Designing a minibinder against RatA

A phenylalanine on a loop marks this site on the bacterial ribosome association toxin RatA, alongside a helical stretch rich in methionine and other nonpolar residues. All structures and binding outcomes here are computed predictions, and none comes from an assay.

Target sequence: MPAISVIDDIVIQAPAQLIFDVIADYNNFASWCPDYNCTIQGADKISEGVKVDHCLGKPPFTSEFVREIKSIDAPNRIDEAYISGALVGTGSWIFTAESEGTRVAYDCKVDGTGMMMKLVMRLIGTPAHSKVYQNILNSLKNHCEAKVSE

Starting binder sequence: SEEEKREELEERLYRLIVTMAKEGASPREILDAMIRVYRAWGYDVDVSEEQREQVEAFFANGL

Modelled complex:
């Protein structure tokens, strides 16, 4: 059983393909999401089996982990696994077209990799994780809607 | 029971985290306090530098 099993979402007034392309371009993640840097390992674009380095925060406190792309169904979803770092489990980006835009969701099912991280995740993990992803989703919304307006 | 002891400890640790964070304690201070409480309740815990860094980053960033 994962310590966290949560879905965070937002409605963005932009086409699903536009939003998908913004998220999938992980190397430029920091251009729209402050303090969140990503690097695609050994490739310029994500594809099944590719690993992405994630780094959230500023020194001396940086949260670092690796997610592996497990499957892509563009522009509808990206399924990923947390394979290295403080967290283990799965995460999925899901893009659903709606009458007033696109619903973008991050479905996260993770646990901590060490005993202390497992404890902390059990105690405060869900609200902490949701706060982070709601901030990410709000940054994504602002970025994508500004692009549409240009 | 052991389960009741663990539940009581976890509730106390939760309140410790919330209180210390509200008062402006650093991630290191919060983690050190948690380890002290955990050990005081009879649990043996050894936290590597890597594990410490991960938890401290989580307190700072939420992830």
């Amino acid at each position: 059983m994962p310590a966290i099993s949560v879905i965070d979402d937002i409605v963005i007034q932009a086409p699903a393909q536009l939003i998908f392309d913004v998220i999938a371009d992980y190397n430029n993640f920091a251009s729209w999401c402050p303090d969140y840097n990503c690097t695609i390992q050994g490739a310029d674009k994500i594809s099944e089996g590719v690993k992405v380095d994630h780094c959230l925060g500023k020194p001396p406190f940086t949260s670092e982990f690796v997610r592996e792309i497990k499957s892509i169904d563009a522009p509808n979803r990206i399924d990923e696994a947390y394979i290295s770092g403080a967290l283990v489990g799965t995460g999925s980006w899901i893009f659903t077209a709606e009458s007033e835009g696109t619903r973008v969701a991050y479905d996260c099912k993770v646990d901590g990799t060490g005993m202390m991280m497992k404890l902390v995740m059990r105690l405060i993990g869900t609200p902490a994780h949701s706060k982070v992803y709601q901030n990410i989703l709000n940054s994504l919304k602002n970025h994508c809607e500004a692009k549409v307006s240009e | 029971s052991e389960e009741e002891k663990r539940e009581e400890l976890e509730e106390r640790l939760y309140r410790l985290i919330v209180t210390m964070a509200k008062e402006g304690a650093s991630p290191r201070e919060i983690l050190d306090a948690m380890i002290r409480v955990y050990r005081a309740w009879g649990y043996d815990v050894d936290v590597s530098e890597e594990q410490r860094e991960q938890v401290e980053a989580f307190f700072a960033n939420g992830l």

The binder has 63 residues and three helices. Helix 1 faces target L119, R122, L123 and I124, while helix 2 meets target F61, M116, L119 and V120. Helix 3 spans that helical stretch and the target's F61 loop. Every swap is made in the binder, starting from the best design so far.

1. Problem: Does the R6W, L13G design improve predicted binding? Solution: No, it is a large regression. In helix 1, W6 gains contact with target R122, but G13 gives up leucine's packing on target L119, and binder E10 loses its salt bridge to R122. Glycine may both leave a gap and loosen the helix.

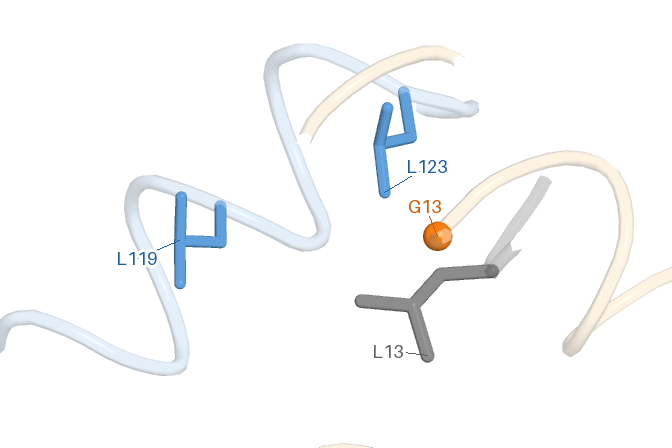
L13G beside target L119 and L123, with the old side chain gray, the new one orange and target residues blue. Here and below, any dashes link polar atoms that lie close in one sampled model; some don't hold up in repeat predictions, and the text doesn't count them.

2. Problem: Would adopting Q54M and E56Y improve the modelled hit? Solution: No, it is a major setback. In helix 3, M54 adds target G85 to glutamine's contact with A86, but Y56 loses glutamate's contact with target F61. Binder M34 also leaves target V120. The added packing apparently cannot offset these losses.

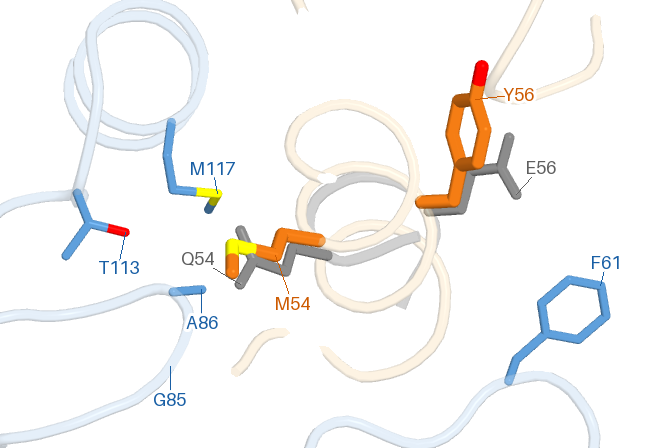
Q54M and E56Y with target F61, G85 and A86.

3. Problem: Are E10D and L63N expected to raise affinity? Solution: No, predicted affinity falls sharply. Binder E10 previously paired with target R122, while the terminal L63 nestled among target L56, F65, H129, V132 and Y133. This design cannot be placed reliably, though polar asparagine plausibly suits that largely nonpolar pocket poorly.

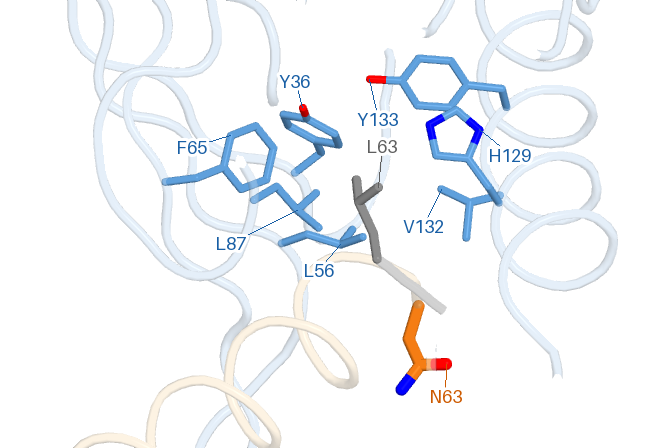
L63N laid onto the earlier pose, among target L56, F65, V132 and Y133.

4. Problem: Do L31V and M34E represent an improvement in computed binding? Solution: No, a steep regression. In helix 2, the shorter V31 loses target M116, and position 34 trades target V120 for M116 while keeping L119. Placing a carboxylate against these hydrophobic side chains probably carries a cost in shed water.

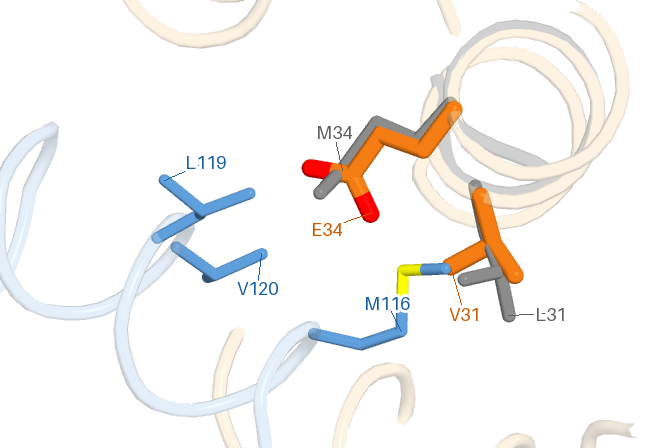
L31V and M34E near target M116, L119 and V120, with the old binder laid onto the new pose.

5. Problem: Would the P27S, V55M design be a predicted step up from the best design so far? Solution: No, it is a setback. In helix 2, S27 loses proline's contact with target F61. In helix 3, M55 meets target M116 and M117 as valine did. Packing around M116 rearranges, and helix 1 loses contacts with target L123 and I124, which may contribute.

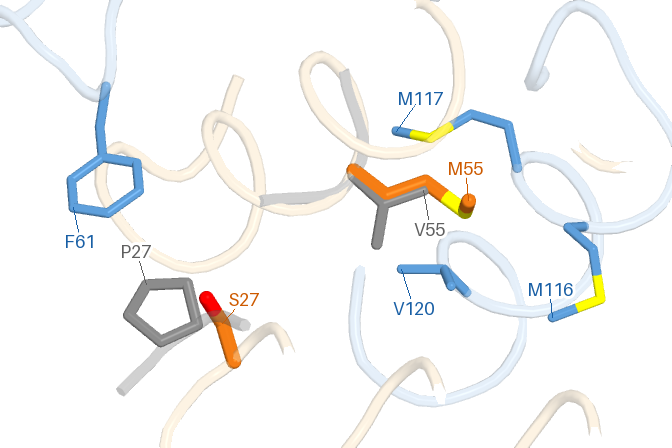
P27S and V55M with target F61, M116 and M117.

6. Problem: Do A60V and L63E bring a gain in modelled affinity? Solution: No, a large loss. Binder A60 previously touched target F61, and binder L63 occupied the pocket by target F65 and Y133. No dependable pose emerges; a charge in that pocket or extra bulk beside F61 could be responsible.

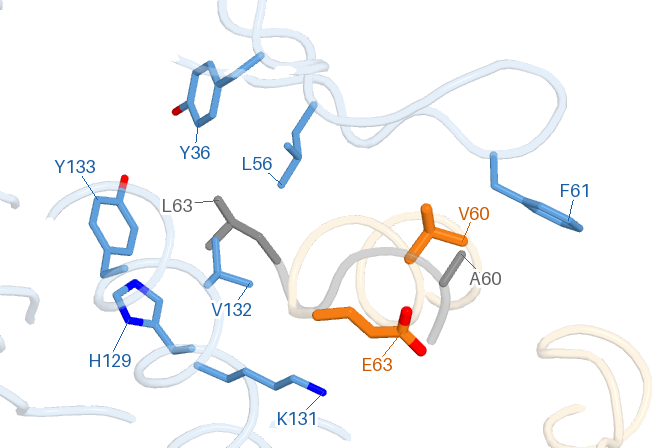
A60V and L63E overlaid on the earlier pose, near target L56, F61, V132 and Y133.

7. Problem: Does predicted binding improve with A57S and F58L? Solution: No, it regresses badly. In helix 3, F58 spanned target M117, V120, M121, I124 and A128, whereas L58 reaches only V120. Binder S57 hydrogen-bonds to the backbone of target T62, replacing alanine's backbone bond to S63, and binder N61 loses bonds too. Losing the broad aromatic ring is a likely contributor.

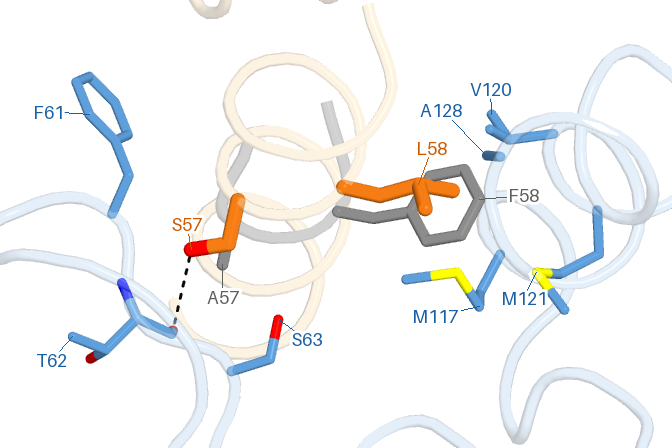
A57S and F58L with target T62, S63, M117, V120 and M121.

8. Problem: Would switching to the V45I, E56R design improve the computed hit? Solution: Yes, it is an improvement, and both swaps carry forward. Loop residue 45 still only grazes target M116, and R56 in helix 3 rests on target F61 as glutamate did. Binder L13 gains target L123, and binder V47 gains M116. Arginine can interact favorably with aromatic rings, but the contacts do not establish which swap helps.

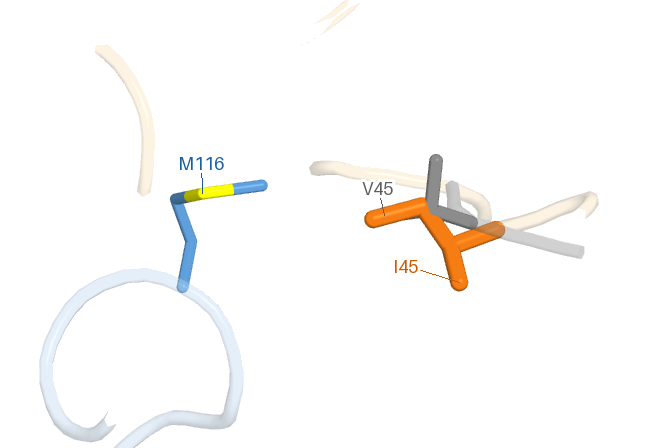
V45I beside target M116.

9. Problem: Are V55S and N61D predicted to increase affinity? Solution: No, they greatly reduce it. In helix 3, V55 covered target M116 and M117, while N61 hydrogen-bonded to target S63 and the backbone of L56 and F61. The new arrangement is uncertain. Serine offers less nonpolar surface and aspartate brings a charge near backbone carbonyls, so either could hurt.

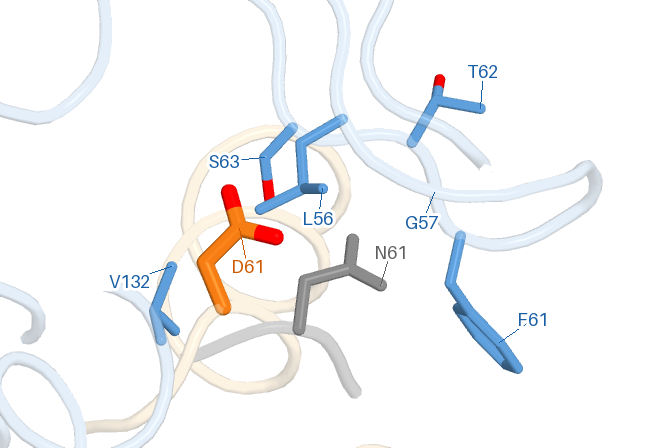
N61D placed on the earlier pose, near target L56, F61 and S63.

10. Problem: Is the L13F, L63I design an improvement in modelled binding? Solution: No, a severe regression. Binder L13 lay against target L123, and binder L63 against target L56, F65, V132 and Y133. The new contacts cannot be trusted, but since both swaps stay hydrophobic, shape seems to matter at one or both positions.

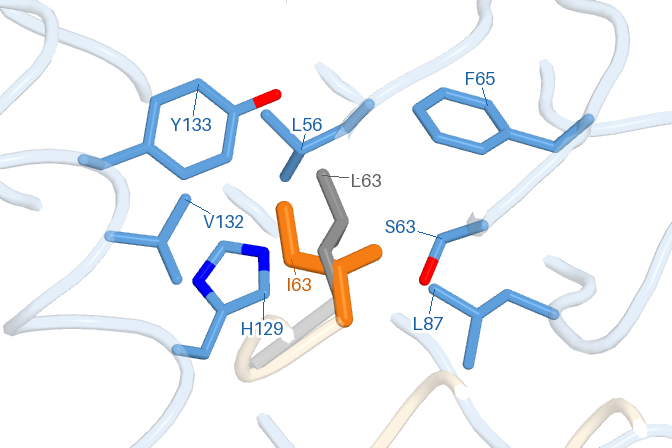
L63I among target L56, F65, V132 and Y133.

11. Problem: Would I17L and Q51M give a better predicted hit? Solution: No, a far poorer one. In helix 1, residue 17 moves from target I124 to L123, and the salt bridge to target R122 passes from binder E10 to E11. In helix 3, M51 settles on target M116, which glutamine only brushed. The rearranged helix 1 contacts may outweigh that gain.

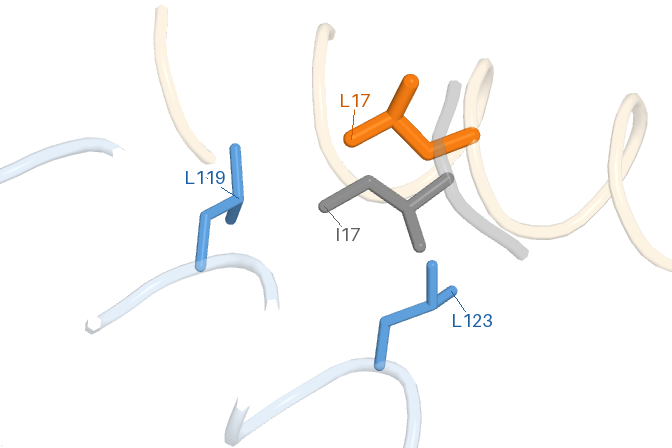
I17L near target L119 and L123, with the old binder laid onto the new pose.

12. Problem: Do P27I and F59W raise computed affinity? Solution: No, it drops steeply. Binder I27 loses proline's contact with target F61. In helix 3, W59 keeps target I124 but loses V120, and helix 1 contacts shift. The larger ring may fit this nonpolar patch less closely than phenylalanine.

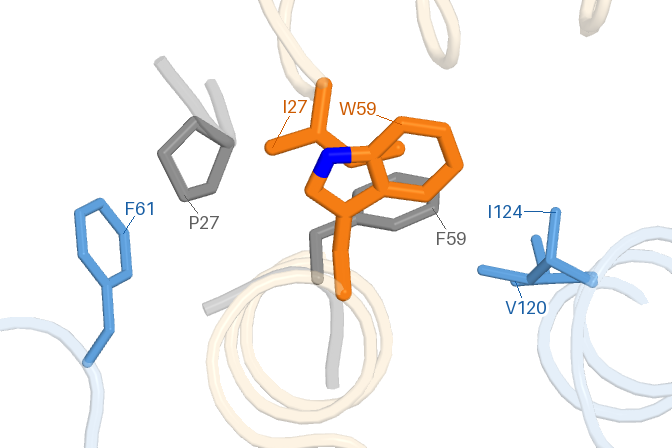
P27I and F59W with target F61, V120 and I124.

13. Problem: Does the E10Q, V55A design improve expected binding? Solution: No, it is a large regression. Binder E10 paired with target R122, and binder V55 lay on target M116 and M117. With no reliable pose, one can only infer that removing the charge, trimming the nonpolar side chain, or both, is costly.

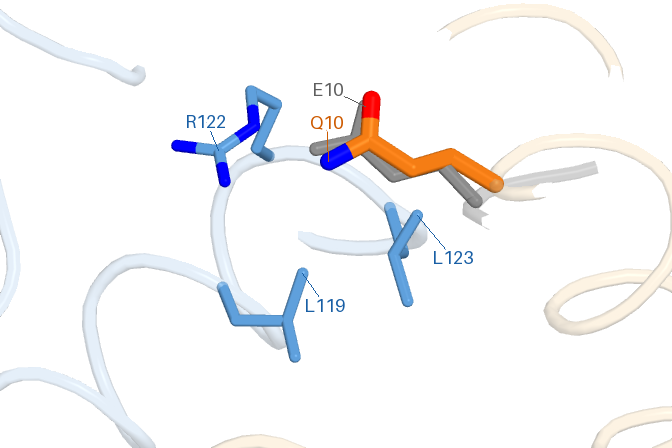
E10Q superimposed on the earlier pose, beside target L119, R122 and L123.

14. Problem: Would taking up I35F and N61Q advance the modelled hit? Solution: No, it is a heavy setback. In helix 2, I35 only skimmed target M116, while binder N61 bonded to target L56, F61 and S63. The design finds no convincing placement. Both replacements are larger, so crowding is possible, but the cause is unresolved.

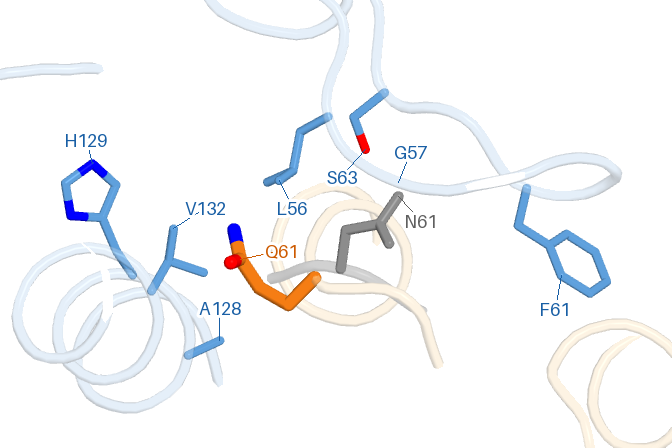
N61Q laid onto the earlier pose, near target L56, F61 and S63.

15. Problem: Are E10I and L13V a predicted gain-of-affinity pair? Solution: No, they bring a large loss. Both original helix 1 residues touched target L123, and E10 also paired with target R122. The new pose is unclear. Isoleucine cannot form that salt bridge, and two beta-branched residues may destabilize the helix.

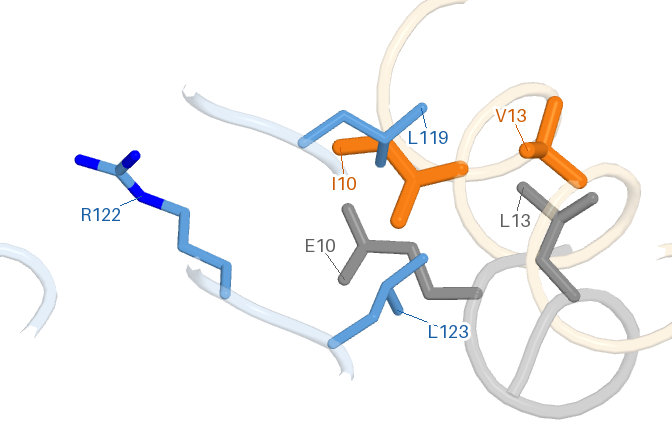
E10I and L13V with target L119, R122 and L123.

16. Problem: Do P27W and F59L improve computed binding? Solution: No, it is much worse. Binder W27 preserves the contact with target F61, but L59 scarcely reaches target V120 and I124, where phenylalanine sat snugly. That thinner packing may explain the decline, although replacing proline could also matter.

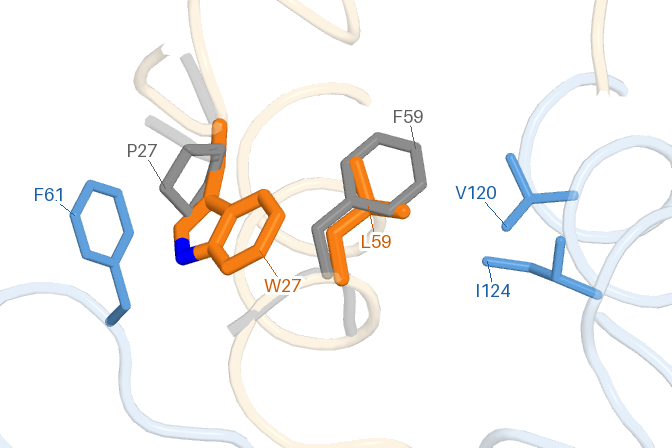
P27W and F59L beside target F61, V120 and I124.

17. Problem: Would replacing the best design so far with the E10D, N61L design improve the predicted hit? Solution: Yes, it is an improvement, and both swaps are kept. Binder D10 retains the salt bridge to target R122 and contact with L123, while binder L13 takes up target L119. Binder L61 gives up asparagine's hydrogen bonds but stays against target L56, and binder A57 and L63 lose their backbone bonds to target S63. Nonpolar packing by leucine may compensate, though neither swap is tested alone.

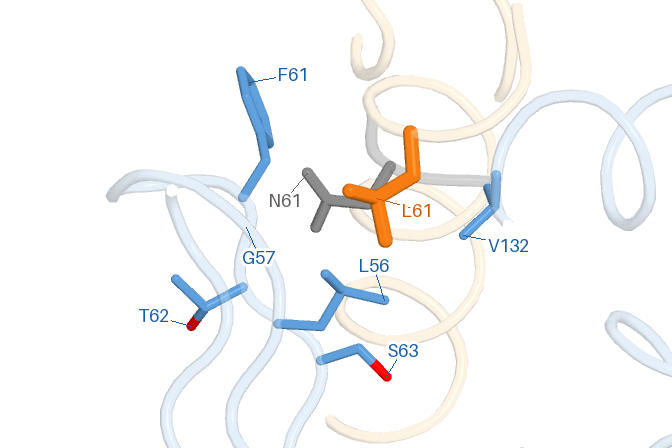
N61L among target L56, F61, T62 and S63.

18. Problem: Do E50K and Q54Y increase modelled affinity? Solution: No, they lower it greatly. In helix 3, E50 had no lasting target contact, and Q54 leaned on target A86. No trustworthy pose shows what changes; tyrosine may be too bulky there, or the charge reversal may disturb the binder.

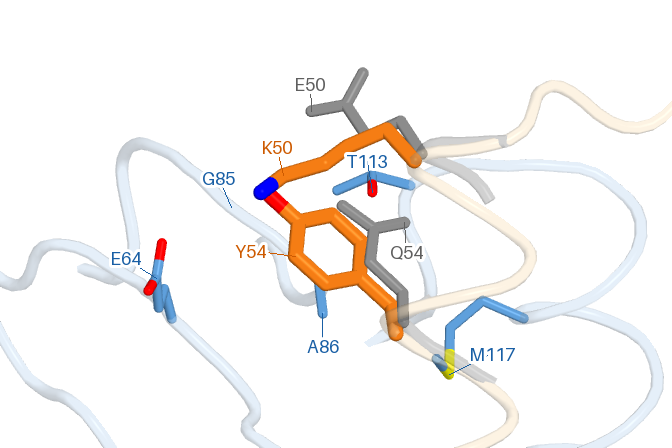
E50K and Q54Y near target E64, G85, A86 and T113.

19. Problem: Does the V18L, Q54Y design represent better predicted binding? Solution: No, a major regression. In helix 1, V18 made no consistent target contact, whereas binder Q54 touched target A86. The placement is again uncertain. Two poor results sharing Q54Y suggest that this target loop accommodates tyrosine badly, without isolating the swap.

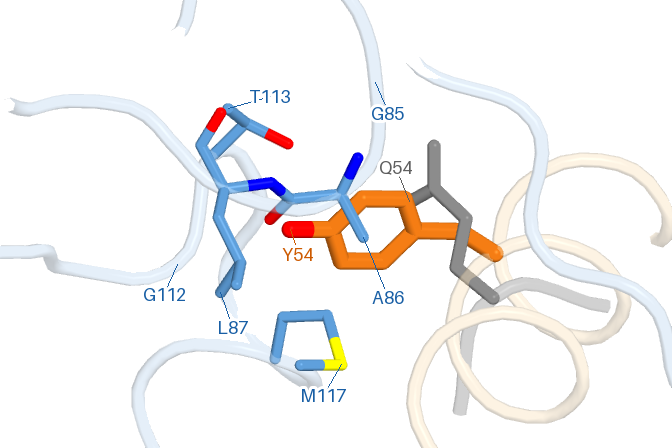
Q54Y overlaid on the earlier pose, beside target G85, A86 and T113.

The best design overall is design 17, which carries E10D, V45I, E56R and N61L. It is predicted to bind better than the start, with a confidently modelled interface.

Final binder sequence: SEEEKREELDERLYRLIVTMAKEGASPREILDAMIRVYRAWGYDIDVSEEQREQVRAFFALGL

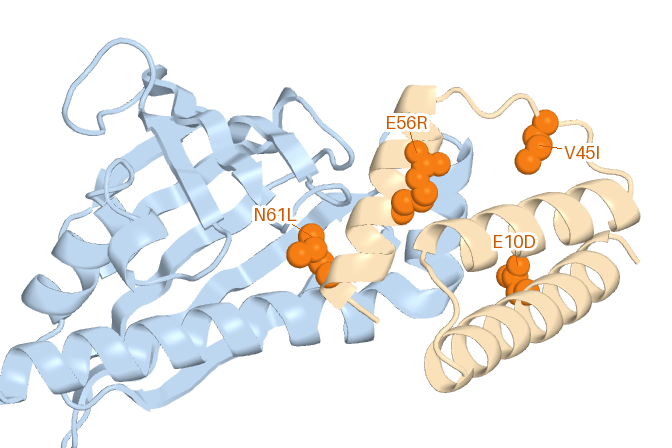
The final complex, with the target pale blue, the binder pale orange and side chains that differ from the start as orange spheres.

For this target, the predictions favor a closely fitted hydrophobic face. Binder F58 spreads across the target from M117 to A128, F59 covers target V120 and I124, and V55 meets target M116 and M117. Binder L13, I17, L31 and M34 extend that nonpolar surface. At the edges, the predictions favor an acidic residue at binder position 10 opposite target R122, proline at 27 and arginine at 56 against target F61, isoleucine at 45, and leucines at 61 and 63. Binder L63 ends up against target I124, so its exact seat can vary.

Because the swaps come in pairs, lessons about single positions remain inferences. The predictions argue against replacing either phenylalanine or the terminal leucine, putting charge at binder position 34, shrinking 13 or 55, or placing tyrosine at 54. Even swaps between hydrophobic residues often fare poorly, so they favor matching side-chain shape as well as polarity.